Substitutions in a minibinder against a Dialister micraerophilus phosphoribohydrolase

The target is cytokinin riboside 5'-monophosphate phosphoribohydrolase from Dialister micraerophilus, possibly one domain of the full protein. The site is a β-strand and its flanking loops, against which a 64-residue minibinder lays its fourth strand. Nothing here was measured; all structures and outcomes are computed predictions.

Target sequence: MTKKNIVIYCGCHPGNNSVFSKVAEDVGTLIAKKGHNLIYGGGKSGLMGIVANSAMKSKGFVTGVIPEVFVKKEQAHYELQKLFIVKNLSQRKEYFLKHGDIFIILPGGLGTLEELADTASYIRTYKDCLENYPIYVLNINGFYDPLLKLFETYTQYSFIPRNEWANIIFCNSVEELNIHISKFENN

Starting binder sequence: MEEKEFTNDAGTVYVSMRPAEDDPSKIRVRIVDPSDPDFIAISREDFDSEDEAEAYVEEYLAER

The two are predicted to dock like this:
């Protein structure tokens, strides 16, 4: 089995439903138990901390990347296997794009949406084969139904053909996510 | 065990080795490496023995 770098984009808040926290915990555990590396924003706040802590509890290797300006606000996680304190947000994004094999989108806010769009655009622009860089969107309780509709609208109005977002896969559960990751590992 | 500084042409790093708080049978190595002008790298790794921990630190310093 080849060890993958799995980048997590998620909110620095836990949200208003305990299901979001449970999913973050289950994703962190899943990645660690599969023997993959987890890469994320480097903070202890909200869903970020939950995913990192659950991965480490299952003996996973976790790397955080946190801009200097966010060390206090996101509460930098100094107990990670690796923490990079970088100068700015651009350096964090560059690290994720350079090192990531798989990108997983958990519930979050505007920063999470920005990370998704940046990653999708970068992969479309600079990678030869989209299917080698999957983006899995965890659509828990329909949280990302509007986002799926937006991508469908892009295709309906001929701004983005369906094949140009073929690597963006909406999963309704951690069980679906596990199936997709397992399929990717075997290819 | 206290922090130690190691300096070479690549700069100074700070290393501590202590029993791990959550598993005292392990030696926890923490390295704070500010050598790169663009970032500070902080690592934490646990080892079964002091000899393995020391070998890891030596390898880290040699690879800089």
């Amino acid at each position: 089995m080849t060890k993958k770098n799995i980048v997590i984009y998620c909110g620095c808040h836990p949200g208003n439903n305990s299901v979001f926290s449970k999913v973050a915990e289950d994703v962190g555990t899943l990645i660690a138990k599969k023997g993959h590396n987890l890469i994320y924003g480097g903070g202890k706040s909200g869903l970020m901390g939950i995913v990192a802590n659950s991965a480490m509890k299952s003996k996973g290797f976790v790397t955080g990347v946190i801009p200097e300006v966010f060390v206090k606000k996101e509460q930098a996680h100094y107990e990670l296997q690796k923490l990079f304190i970088v100068k700015n947000l651009s350096q964090r994004k560059e690290y994720f794009l350079k090192h990531g094999d798989i990108f997983i989108i958990l519930p979050g806010g505007l920063g999470t949406l920005e990370e998704l769009a940046d990653t999708a655009s970068y992969i479309r622009t600079y990678k030869d084969c989209l299917e080698n860089y999957p983006i899995y969107v965890l659509n828990i309780n329909g949280f990302y139904d509007p986002l799926l509709k937006l991508f469908e609208t892009y295709t309906q109005y001929s701004f983005i053909p369906r094949n140009e977002w073929a690597n963006i896969i909406f999963c309704n559960s951690v069980e679906e996510l596990n199936i997709h990751i397992s399929k990717f590992e075997n290819n | 065990m206290e922090e130690k500084e190691f300096t070479n042409d690549a700069g100074t790093v700070y290393v501590s080795m202590r029993p791990a708080e959550d598993d005292p049978s392990k030696i926890r190595v923490r390295i704070v490496d500010p050598s790169d002008p663009d970032f500070i790298a902080i690592s934490r790794e646990d080892f079964d023995s002091e000899d393995e921990a020391e070998a890891y630190v030596e390898e880290y310093l040699a690879e800089r």

Target residues are labelled as such; all others belong to the binder. Initially, I40, I42 and R44 pair through backbone hydrogen bonds with target I85, L83 and Q81, respectively. I42 rests against target Y78, L83 and I85, while F39 and A41 cover target F84. R30 and R44 form salt bridges with target E79 at one end, as D38 does with target K87 at the other. Each step modifies the best design so far and is compared with it.

Step 1. The R28->K, D38->K and I42->F substitutions greatly decrease the binder's predicted affinity. No reliable complex emerges, so explanations rest on the old contacts. K38 puts a positive charge where aspartate paired with target K87, which may repel it, although the accompanying changes could also contribute.

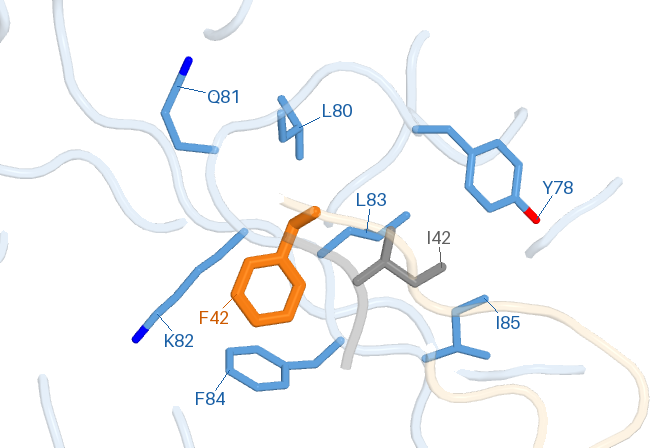
I42->F near target Y78, L83 and I85, with the old side chain gray, the new one orange and target residues blue. Only one of the repeated predictions is pictured each time, with dashes for its possible hydrogen bonds; only those that persist from model to model count as bonds in the text.

Step 2. With P37->L, I40->R and I42->A, predicted affinity falls steeply, and the binder's placement becomes uncertain. Alanine removes most of the side chain that met target Y78, L83 and I85. P37 and I40 bonded through their backbones, so their replacements are harder to interpret.

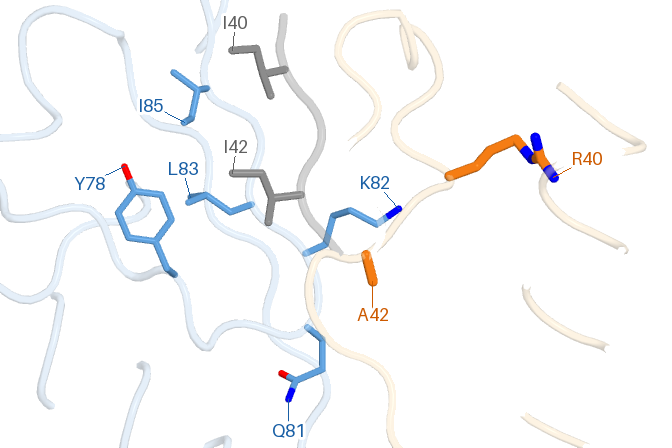
I42->A and I40->R, overlaid on the earlier pose, near target Y78, L83 and I85.

Step 3. F39->V, I42->F and R44->K: probable large impairment. Contacts with target F84, Y78 and E79 are all put at stake together. Without a dependable model of the complex, the responsible substitution cannot be identified.

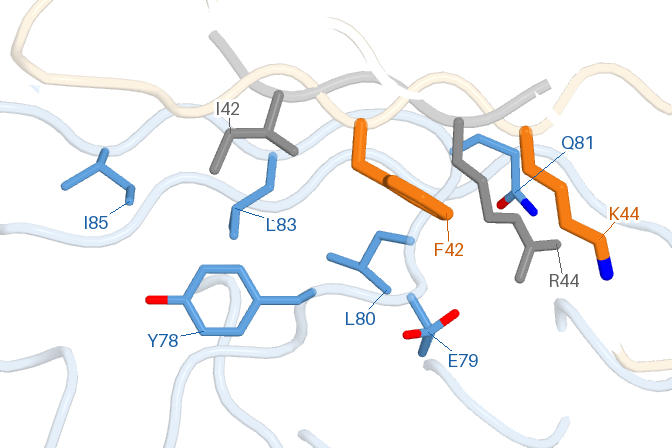
I42->F and R44->K, overlaid on the earlier pose, near target Y78, E79 and L83.

Step 4. For the R28->V, R30->L and I42->L variant, predicted affinity declines sharply, with no clear binding mode. Both arginines lay near target E79, R30 in a salt bridge and R28 only grazing it. Hydrophobic replacements cannot complement that negative charge, a plausible cost.

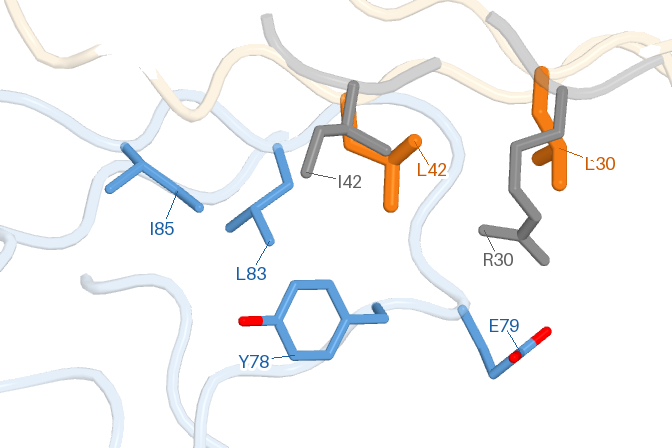
I42->L and R30->L, overlaid on the earlier pose, near target Y78, E79 and L83.

Step 5. The D38->E, F39->V and A41->V substitutions increase predicted affinity and are carried forward. The longer E38 exchanges the salt bridge to target K87 for a hydrogen bond to target Q91. Both valines contact target F84, and their β-branched shape may favor the extended backbone needed for pairing. The individual contributions are not separated.

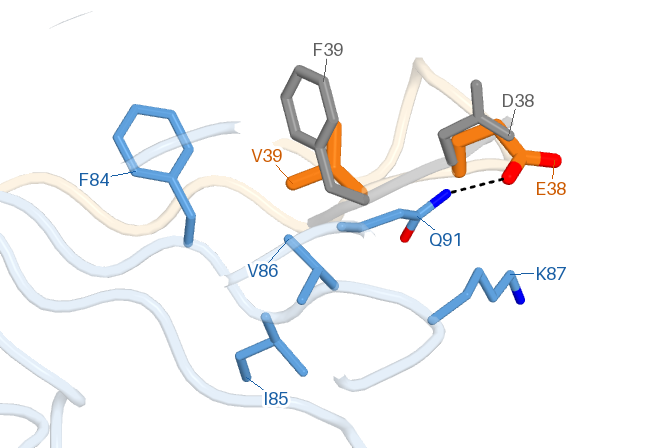
D38->E and F39->V near target F84, V86, K87 and Q91.

Step 6. With R28->M, R30->N and V41->L, expected affinity falls greatly, and the binder cannot be placed reliably. The arginines only brushed the target in the best design so far, but their charge may still attract target E79. Leucine may also fit target F84 less well than valine.

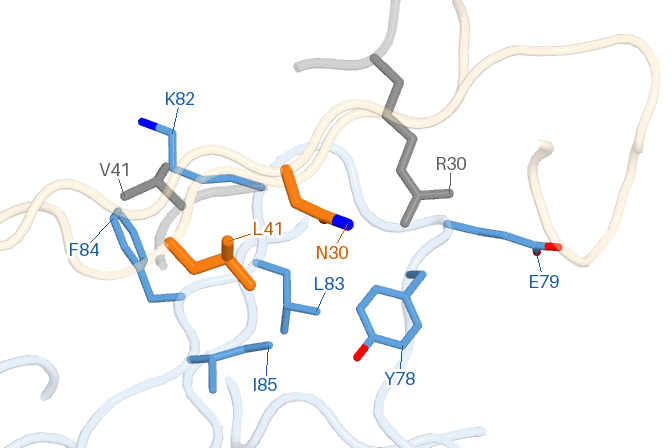
V41->L and R30->N near target Y78, E79 and F84.

Step 7. I40->T, S43->V and R44->K: probable improvement, and all are carried forward. K44 preserves arginine's hydrogen bonds and adds packing and a salt bridge with target E79, which R44 no longer made after step 5. The shorter side chain may position its charge better. T40 keeps the backbone bond to target I85, V43 only skims target Q81 and K82, and the unchanged E45 now meets target F61.

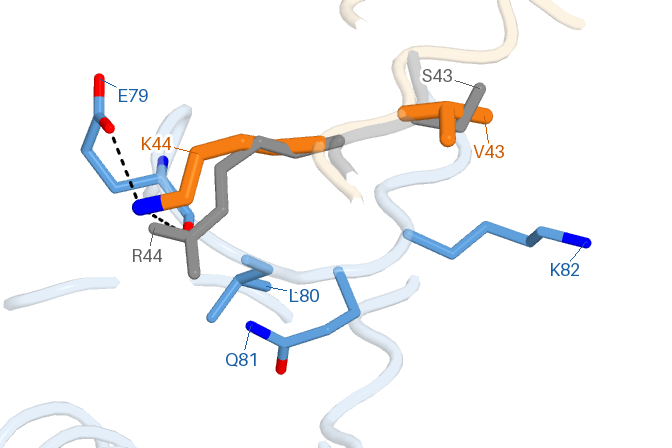
R44->K and S43->V near target E79, Q81 and K82.

Step 8. For the R30->K, V39->I and I42->L variant, predicted affinity declines greatly, and no convincing complex forms. Charge and hydrophobicity are conserved, so reach toward target E79 or shape against target Y78 and L83 may matter. The contacts do not settle this.

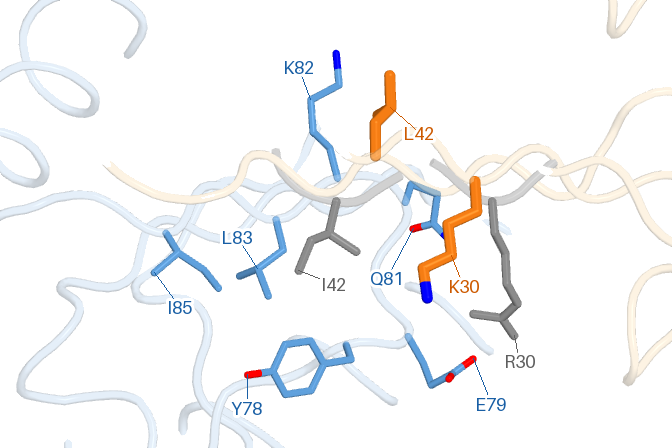
I42->L and R30->K, overlaid on the earlier pose, near target Y78, E79 and L83.

Step 9. The R30->L, V41->A and E45->Y substitutions strongly decrease modelled affinity. The R30 salt bridge to target E79 disappears, as does the hydrogen bond from K44 to that residue's backbone. A41 still touches target F84, Y45 reaches target F61 and Q81, and E38 gains a backbone bond to target K87. These contacts apparently cannot offset the losses.

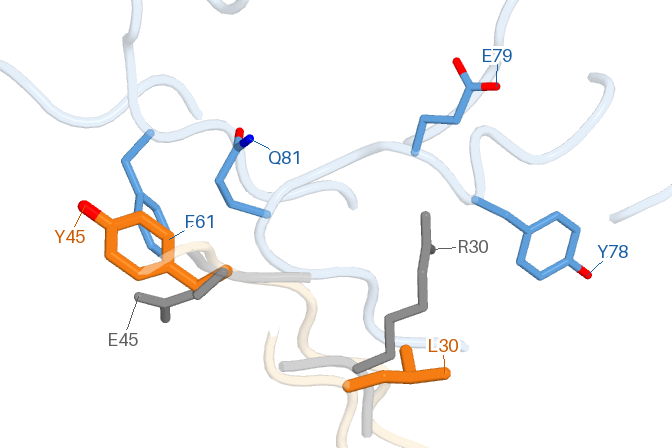
E45->Y and R30->L near target F61, E79 and Q81.

Step 10. With R30->Q, E38->Y and E45->L, predicted affinity falls. Neutral Q30 has no stable contact, and K44 loses its hydrogen bond and packing with target E79. Y38 trades the bond to target Q91 for packing against target F84 and V86, while L45 lies against target F61 and Q81. Added packing again seems a poor exchange for polar interactions.

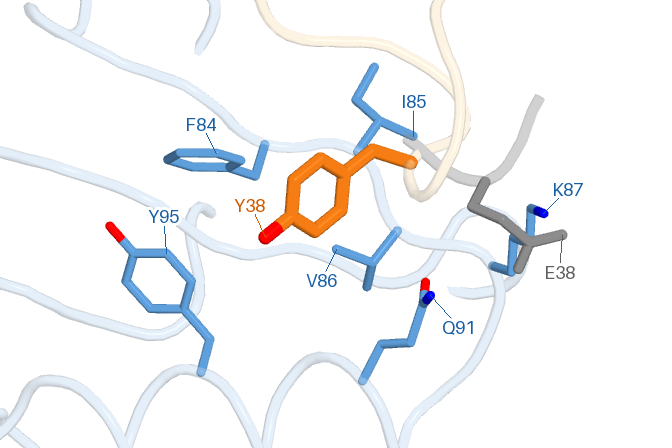
E38->Y near target F84, V86 and Q91.

Step 11. I42->R, K44->R and E45->D: probable large impairment, leaving the binding mode unresolved. Arginine at 42 brings a charge to the largely nonpolar surface of target Y78 and L83, where shedding its water would probably be costly. The other substitutions may disturb contacts with target E79 and F61.

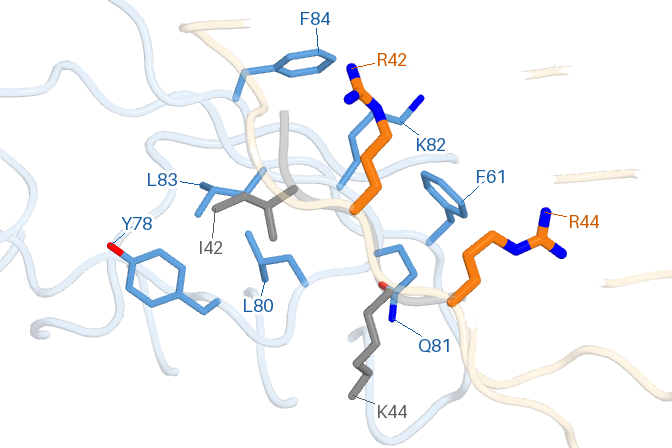
I42->R and K44->R, overlaid on the earlier pose, near target Y78, Q81 and L83.

Step 12. For the R30->M, E38->R and I42->V variant, computed affinity declines steeply. M30 cannot form the salt bridge to target E79, and K44 again loses its hydrogen bond there, suggesting that R30 helps organize this region. R38 gives up the bond to target Q91. V42 retains backbone pairing but loses packing against target Y78 and L83.

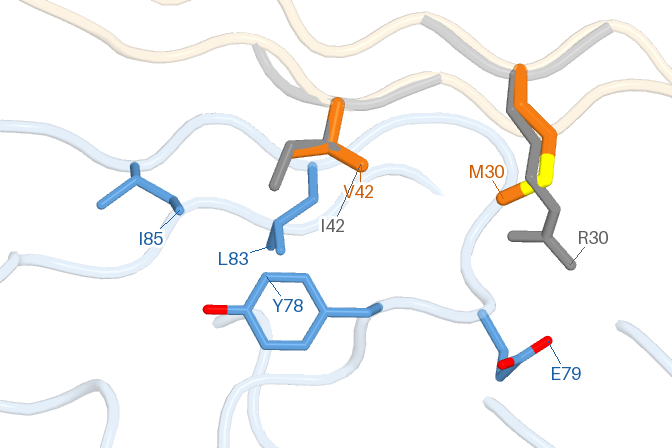
I42->V and R30->M near target Y78, E79 and L83.

Step 13. The R30->M, E38->M and K44->M substitutions greatly decrease predicted affinity, and no trustworthy placement is found. Methionine is long but uncharged, so it cannot reproduce the salt bridges to target E79 and is a poor hydrogen-bond partner for target Q91. These losses probably explain the result.

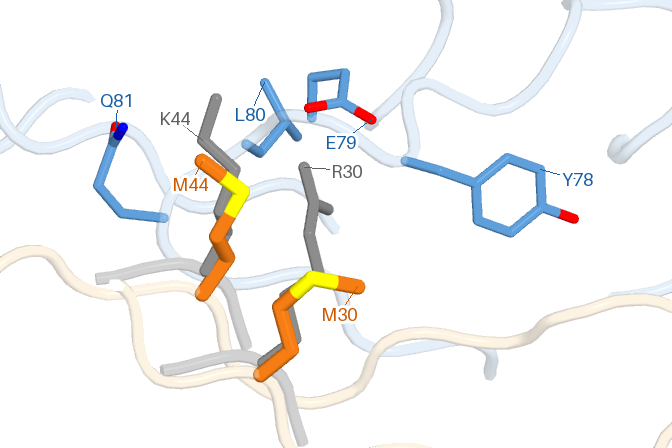
K44->M and R30->M, overlaid on the earlier pose, near target E79 and Q81.

Step 14. With E38->N, V41->I and I42->V, predicted affinity stays about where it was, and the variant is not kept. N38 loses the bond to target Q91, and V42 packs against target Y78 but no longer target L83. I41 maintains contact with target F84, and T40 gains packing against target I85, perhaps compensating. Unlike step 12, which also has V42, this variant retains R30.

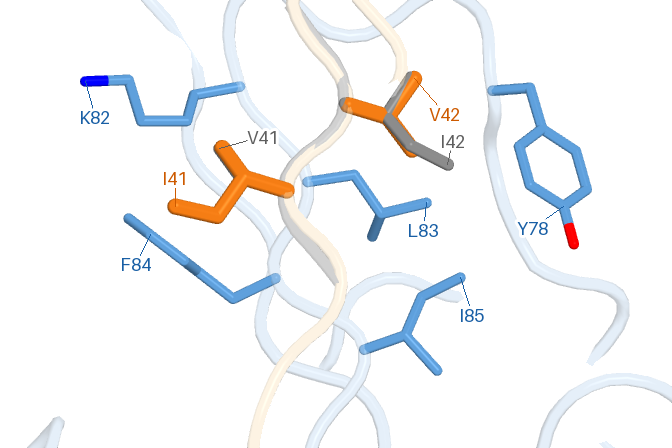
I42->V and V41->I near target Y78, L83 and F84.

Step 15. P34->R, I42->Y and E45->A: probable improvement, and all are carried forward. Y42 spans target Y78, L83 and now I85 while preserving backbone pairing, and V41 gains contact with target K82. Neither R34 nor A45 touches the target steadily, so the contact with target F61 is lost. Broader coverage by tyrosine is a plausible cause, though it is not isolated.

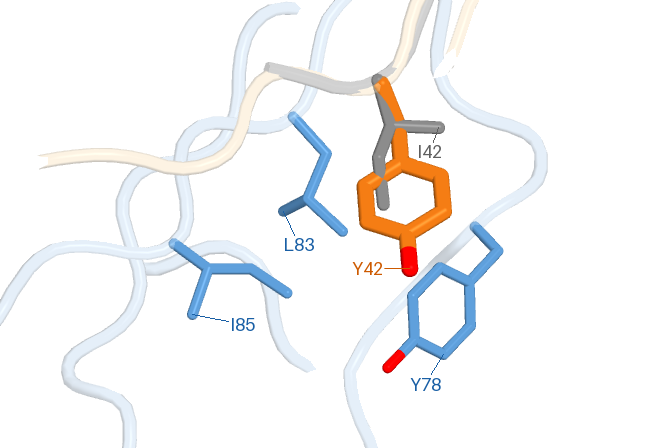
I42->Y near target Y78, L83 and I85.

Step 16. For the V39->Y, Y42->W and K44->I variant, expected affinity declines. I44 keeps its backbone pairing and still touches target E79, but loses the salt bridge and hydrogen bond there. The bulkier W42 no longer packs against target L83. Y39 adds contact with target V86, apparently too little to compensate.

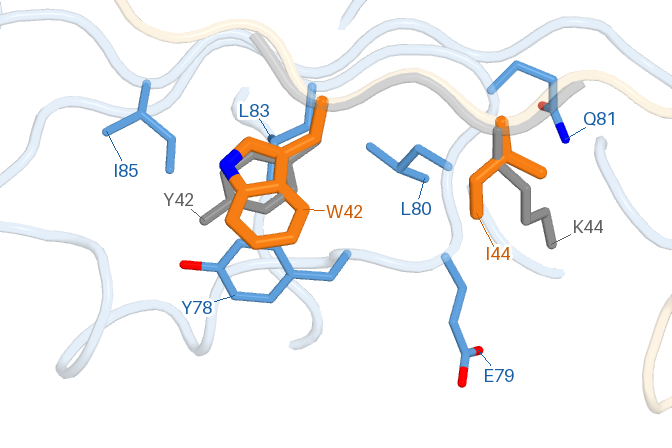
Y42->W and K44->I near target Y78, E79, L83 and I85.

Step 17. The R30->E, E38->F and K44->R substitutions sharply decrease predicted affinity. E30 replaces a partner for target E79 with a like charge, and R44, although positive, makes neither lysine's salt bridge nor its hydrogen bond there. F38 stays against target K87 but loses the bond to target Q91. Both ends of the interface thus appear to suffer.

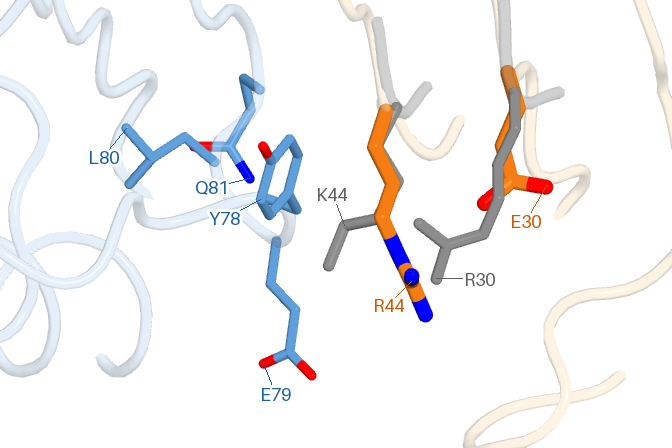
K44->R and R30->E near target Y78, E79 and Q81.

Step 18. With R30->V, Y42->R and K44->E, modelled affinity falls greatly, and the complex is poorly defined. Target E79 loses its positive partners and would face another carboxylate, while the nonpolar patch receives a charged side chain. Each change is plausibly unfavorable.

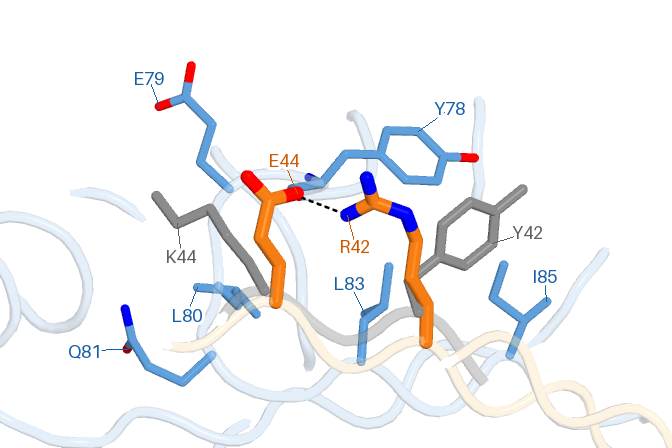
Y42->R and K44->E, overlaid on the earlier pose, near target Y78, E79 and L83.

The best design overall comes from step 15 and carries P34->R, D38->E, F39->V, I40->T, A41->V, I42->Y, S43->V, R44->K and E45->A. Its interface is modelled with confidence, and it is predicted to bind far better than the starting design.

Final binder sequence: MEEKEFTNDAGTVYVSMRPAEDDPSKIRVRIVDRSDPEVTVYVKADFDSEDEAEAYVEEYLAER

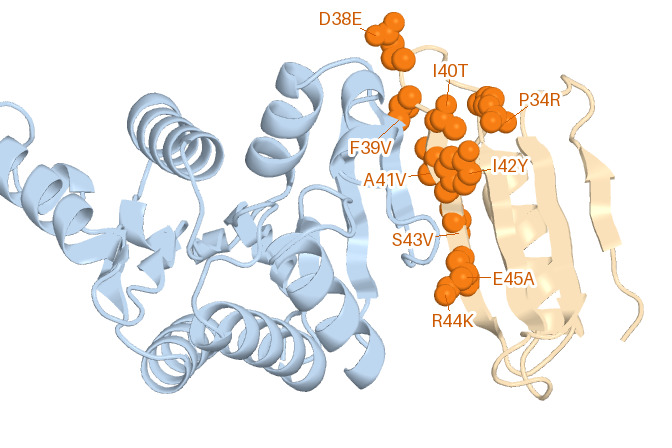
The final complex, with the target pale blue, the binder pale orange and side chains that differ from the start as orange spheres.

The predictions favor a binder strand whose backbone at positions 40, 42 and 44 pairs with target I85, L83 and Q81. Because substitutions always came in groups, the side-chain preferences are inferences. Compact hydrophobic residues, here valines at 39 and 41, suit target F84. Tyrosine at 42 covers target Y78, L83 and I85, with isoleucine also workable. Glutamate at 38 reaches target Q91, although that bond appears dispensable in some settings.

The most consistent preference is for positive charge beside target E79, supplied by arginine at 30 and lysine at 44. Every variant that replaces R30 is predicted to bind worse, even the one with lysine. The predictions argue against neutral or acidic residues at either position, against arginine or alanine at 42, and against giving up polar contacts for extra packing. Variants with leucine or phenylalanine at 42 also fare poorly, so a hydrophobic residue there is no guarantee of a favorable prediction.